An antibody Fv against a Bacteroidota M48 family metallopeptidase

The surface this antibody covers consists of two helical stretches and their adjoining loops, mixing aromatic and aliphatic side chains with charged ones. It belongs to an M48 family metallopeptidase from Bacteroidota, shown here as what may be a single domain.

The target sequence: WYIARATILFNKLFEEQFYLFKRFTLEKPILQIKKMEKRWGSCTPQQKIILNPELIKAPVVCINYVILHELCHLVHHNHSKSFYRLLENFMPDWQKYKQLLETKMA

The starting Fv: VH: EVQLVESGGGLVQPGGSLRLSCAASGYTFSKKFLHWVRQAPGKGLEWVGMIFPLVDFIRFNPNFKDRFTISADTSKNTAYLQMNSLRAEDTAVYYCATVPPITQVFAYWGQGTLVTVSS VL: DIQMTQSPSSLSASVGDRVTITCKSSQSIAYSAKGVNYLAWYQQKPGKAPKLLIYWASTLQSGVPSRFSGSGSGTDFTLTISSLQPEDFATYYCQQNPYTPDTFGQGTKVEIK

All structures and outcomes here come from a prediction model, and none has been tested experimentally. Numbering runs sequentially along each chain, without an antibody scheme. Each mutant is built on the current lead, initially the starting Fv, and compared with it.

We begin with heavy-chain V55->N and light-chain A33->N, and the mutant scores below the lead. In CDR-H2, the asparagine trades valine's contact with target S82 for a hydrogen bond to target H76. The CDR-L1 asparagine, like alanine, only grazes target E15. The new bond may not repay the lost nonpolar contact.

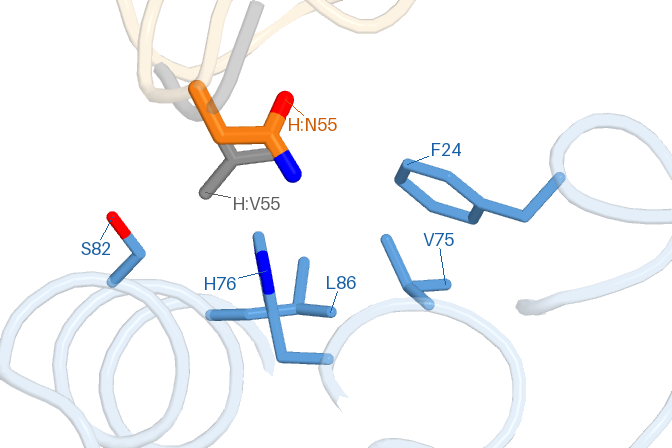
Heavy-chain V55->N near target H76 and S82, with the old side chain gray, the new one orange and target residues blue. The close-ups each come from a single predicted structure, whose polar contacts are dashed; the text goes by what most predictions agree on, which may be fewer bonds.

Heavy-chain K31->Q with R59->K is expected to hurt. Glutamine largely gives up lysine's contact with target N89. The new lysine stays against target L26 and bonds to the target T25 backbone, but heavy-chain V55 leaves target S82.

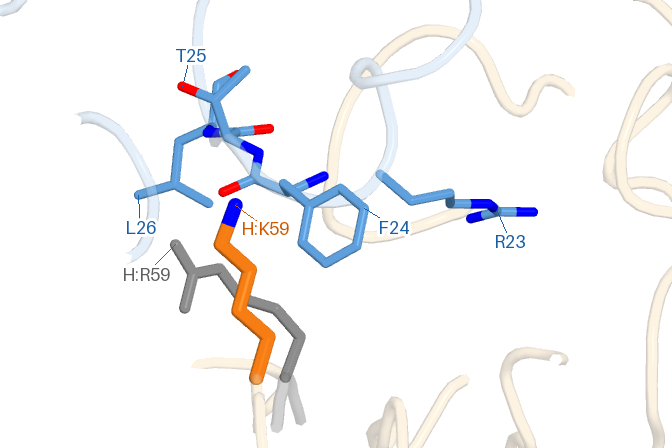
Heavy-chain R59->K beside target T25 and L26.

With heavy-chain F52->W and light-chain N97->K, the modelled interface deteriorates sharply. The phenylalanine lay against target F24, and the asparagine sat at the fringe of target R23. Extra bulk, or a positive charge near arginine, could be responsible, but there is no reliable structure to inspect.

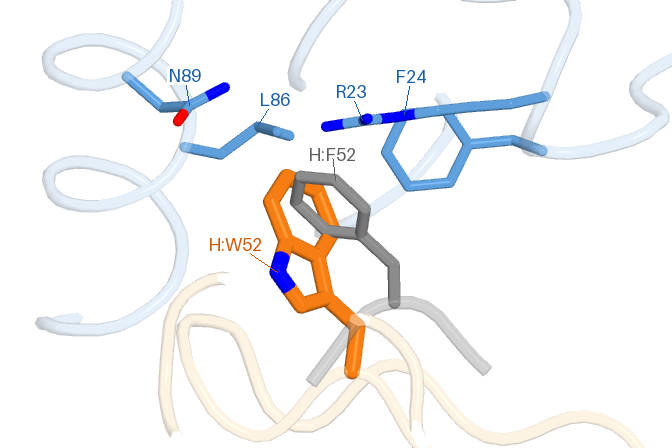
Heavy-chain F52->W near target F24, L86 and N89.

Next, heavy-chain L54->N with light-chain Y31->Q and D102->N scores far below the lead. The model cannot place this mutant confidently. The tyrosine had no stable contact, so the likelier costs are leucine's packing against target R85 and N89 and aspartate's salt bridge to target R23.

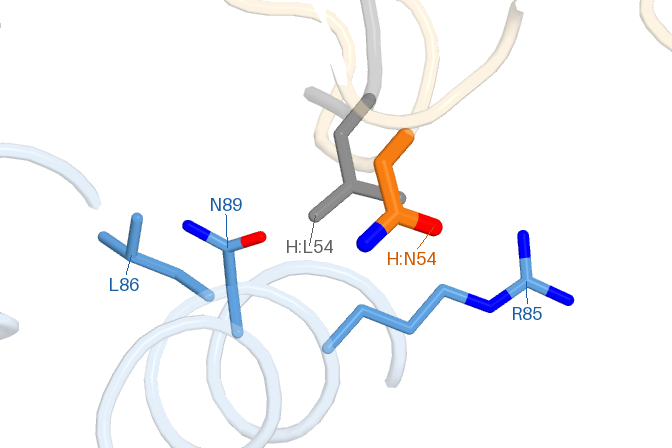
Heavy-chain L54->N near target R85 and N89.

Heavy-chain F52->I plus light-chain T100->V is much less likely to bind, by the model. The original residues met target F24 and L26 respectively. Losing a flat ring and a hydroxyl could each matter, though the predicted arrangement is too uncertain to say.

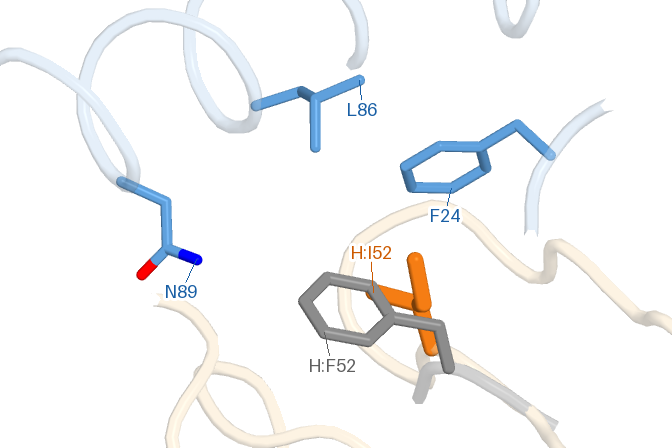
Heavy-chain F52->I near target F24.

Combining heavy-chain F33->G with light-chain A33->S is computed to be unfavorable. Glycine removes the ring that touched target R23 and F24. The serine's backbone gains a hydrogen bond to target E15, probably poor compensation for a gap in the interface.

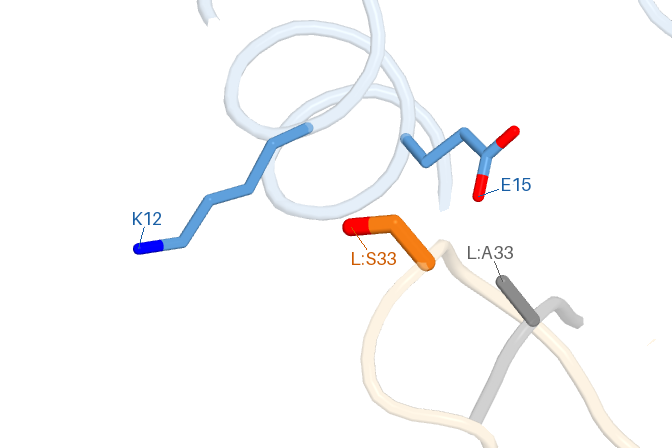
Light-chain A33->S near target K12 and E15.

Heavy-chain F33->L, F57->E and R59->K together are expected to hurt badly. No dependable complex emerges. Both phenylalanines rested against target F24, and the arginine against target L26. Stripping away those rings and putting a charge beside a hydrophobic patch is a plausible cause.

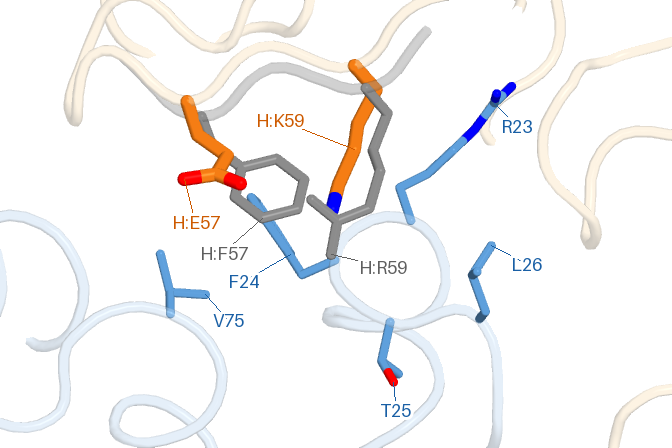
Heavy-chain R59->K and F57->E near target F24, L26 and V75.

Now take heavy-chain V55->I with light-chain T100->S and P101->L: the modelled interface improves. Isoleucine keeps target S82 and also reaches target L86. In CDR-L3, serine hydrogen-bonds to the target T25 backbone, while leucine, replacing a proline with no lasting contact, takes over target L26 from the threonine. Light-chain Y99 also meets target E27 and K28. Removing proline may let the loop settle closer, though the credit is shared. All three mutations carry forward.

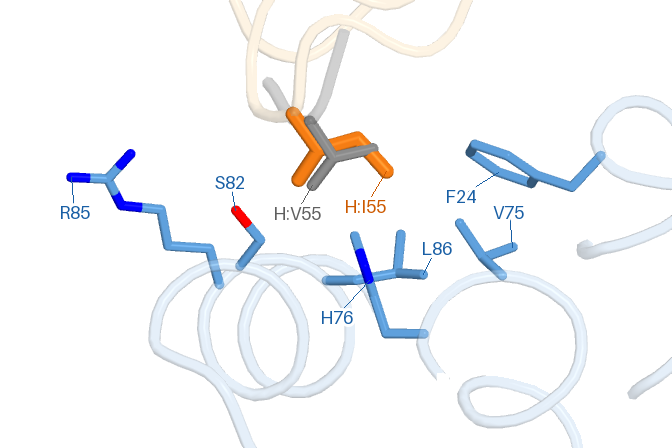
Heavy-chain V55->I near target S82 and L86.

Light-chain Y31->F with P98->L scores above this new lead. By now the tyrosine hydrogen-bonds to target E15 and lies against target F18 and Y19; phenylalanine gives up the bonds and keeps the aromatic packing. Leucine preserves the backbone bond to target K22, and its neighbors, light-chain N97 and Y99, gain backbone bonds to target R23. The ring seems to matter more than its hydroxyl. Both mutations stay.

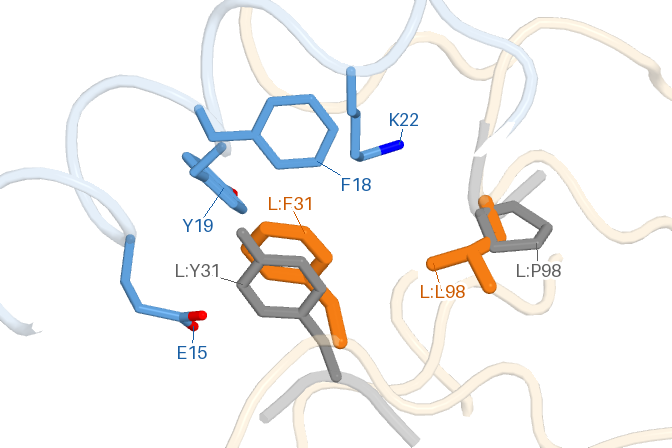
Light-chain Y31->F and P98->L near target E15, F18, Y19 and K22.

Heavy-chain Q104->H together with light-chain A33->Y is computed to be favorable. In CDR-H3, histidine meets target R23 as glutamine did. The tyrosine stretches across target E15, E16 and Y19, which alanine left untouched. That added coverage of the helix is the likelier benefit, and the pair joins the current lead.

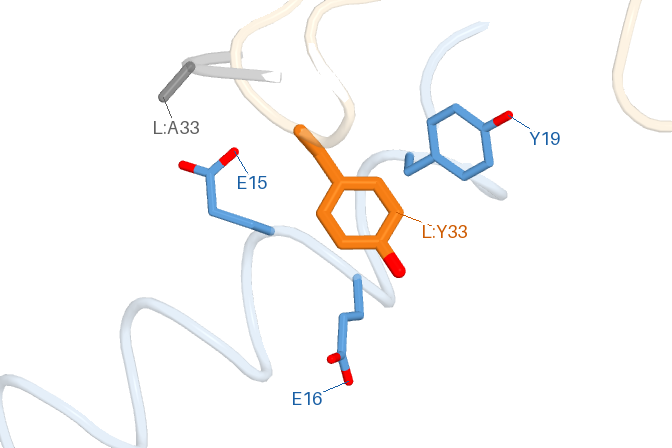
Light-chain A33->Y near target E15, E16 and Y19, with the old binder laid onto the new pose.

Light-chain F31->L, S32->L and L98->K make a mutant that is less likely to bind, by the model. The first mutation loses target F18 and Y19, the second loses hydrogen bonds to target E15 and K28, and the third loses the backbone bond to target K22. Leucine apparently substitutes poorly for either a ring or a small polar group here.

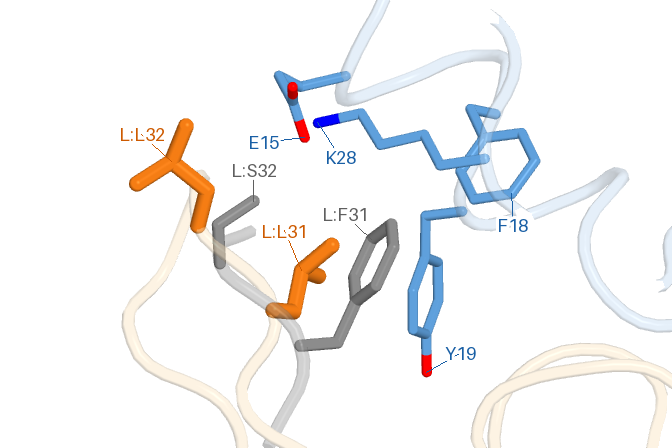
Light-chain F31->L and S32->L near target E15, F18, Y19 and K28.

Heavy-chain R59->Y with light-chain N97->P scores well below the lead. Tyrosine still touches target L26, but the backbone bonds from light-chain positions 97 and 99 to target R23 disappear, as does light-chain L101's contact with target L26. Proline restricts the backbone and may distort CDR-L3.

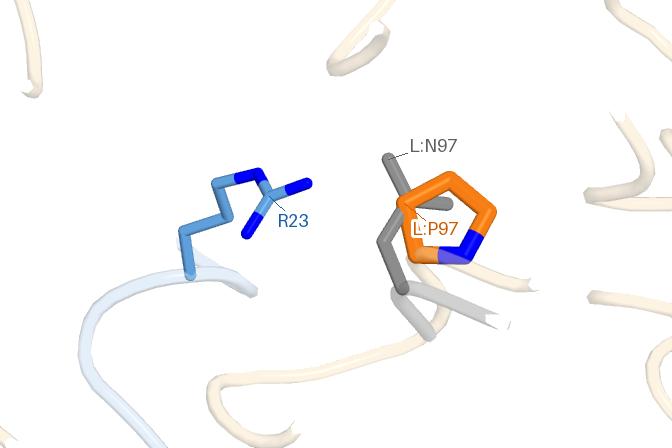
Light-chain N97->P beside target R23.

Under heavy-chain I55->L and F57->V with light-chain Y38->D, the modelled interface deteriorates markedly. Leucine keeps target L86 but swaps target S82 for R85. Valine retains target F24 but loses V75. Aspartate turns tyrosine's packing against target K22 into a salt bridge and hydrogen-bonds to target Y19. Those polar gains may not offset the lost aromatic surface.

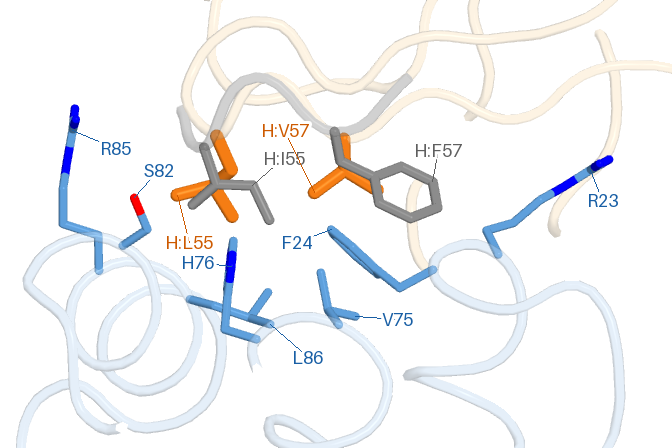
Heavy-chain I55->L and F57->V near target F24, V75, S82, R85 and L86.

Heavy-chain F52->I and I55->W with light-chain Y99->D are expected to hurt greatly. The model finds no trustworthy placement. These mutations disturb the contacts with target F24 and N89, with S82 and L86, and with a broad patch from F18 to K28, so blame cannot be assigned.

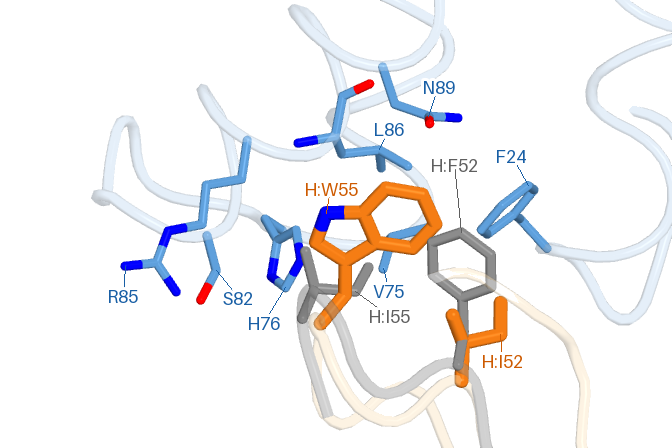
Heavy-chain I55->W and F52->I near target F24, S82, L86 and N89.

Light-chain N97->G with Y99->N is computed to be unfavorable. Glycine keeps the backbone bond to target K22 but loses the one to R23. The tyrosine spanned target F18, K22, L26, E27 and K28, whereas asparagine just brushes L26 and seems too small for that surface.

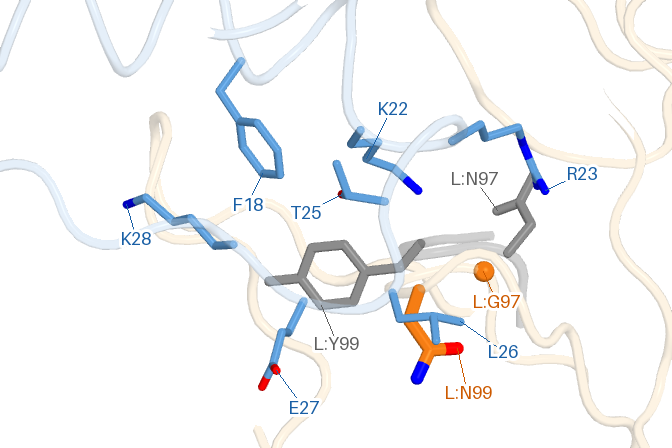
Light-chain Y99->N and N97->G near target F18, K22, R23 and L26 to K28.

For heavy-chain F52->W with R59->S, the mutant scores far below the lead. Tryptophan keeps target F24 and N89 and adds L86 and F90, while serine lets go of target L26. Heavy-chain F57 also loses target V75, perhaps displaced by the larger ring. Touching more of the target does not ensure a better fit.

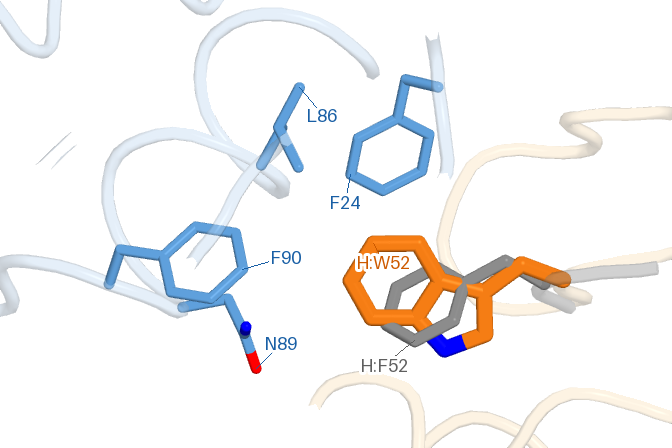
Heavy-chain F52->W near target F24, L86, N89 and F90.

Light-chain F31->L plus Y99->D is far less likely to bind, by the model. Leucine slips off target F18 and Y19, and aspartate only skims target K22 and L26. Both rings that covered target F18 are gone, and nearby lysines apparently do not make an acid a useful replacement.

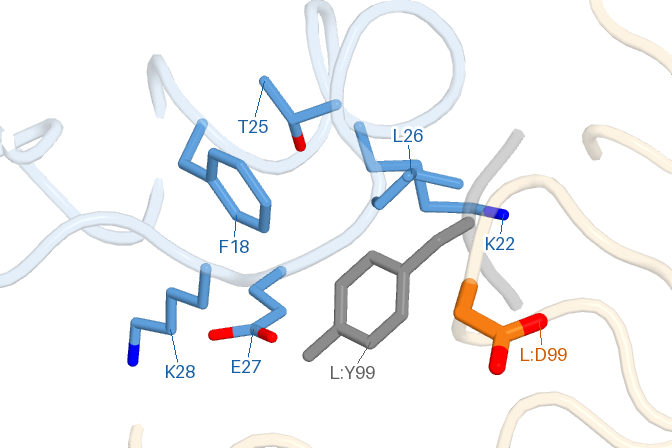
Light-chain Y99->D near target F18, K22, L26 and K28.

Light-chain Y33->F with N97->G is expected to hurt. Phenylalanine preserves the contacts with target E15, E16 and Y19, but glycine loses the backbone bonds to target K22 and R23. That points toward a loosened CDR-L3, without excluding a role for the missing hydroxyl.

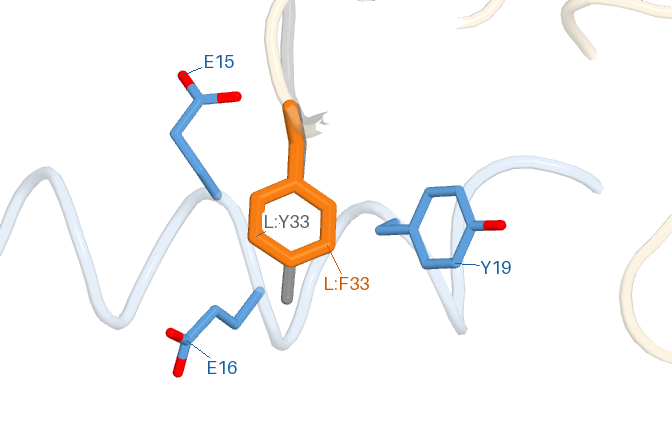
Light-chain Y33->F near target E15, E16 and Y19.

The best design overall therefore carries heavy-chain V55->I and Q104->H, and light-chain Y31->F, A33->Y, P98->L, T100->S and P101->L. It scores far above the starting Fv, with a confidently predicted interface.

Its sequence: VH: EVQLVESGGGLVQPGGSLRLSCAASGYTFSKKFLHWVRQAPGKGLEWVGMIFPLIDFIRFNPNFKDRFTISADTSKNTAYLQMNSLRAEDTAVYYCATVPPITHVFAYWGQGTLVTVSS VL: DIQMTQSPSSLSASVGDRVTITCKSSQSIAFSYKGVNYLAWYQQKPGKAPKLLIYWASTLQSGVPSRFSGSGSGTDFTLTISSLQPEDFATYYCQQNLYSLDTFGQGTKVEIK

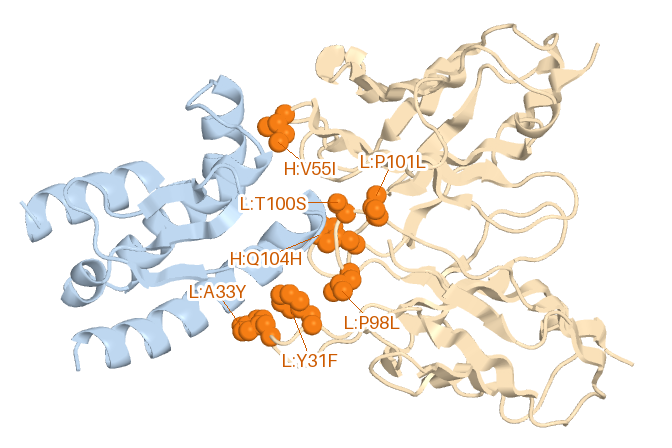
The final complex, with the target pale blue, the binder pale orange and side chains that differ from the start as orange spheres.

So what does this target want? Mutations always came in groups, so each preference is an inference. The predictions favor phenylalanines at heavy-chain 33, 52 and 57 around target F24, with heavy-chain L54 and I55 against the helix bearing target S82 to N89, and heavy-chain R59 beside target L26. They favor light-chain rings at 31, 33, 38 and 99, covering target E15 to K22 and the following loop.

The favored polar contacts are specific: light-chain S32 to target E15 and K28, light-chain D102 to target R23, and the CDR-L3 backbone to target K22, R23 and T25. That loop does best with asparagine at 97, leucines at 98 and 101, and serine at 100. The predictions argue against shrinking the aromatic side chains or turning them into acids, tryptophan at heavy-chain 52, glycine or proline at light-chain 97, and surrendering close packing for an extra hydrogen bond or salt bridge.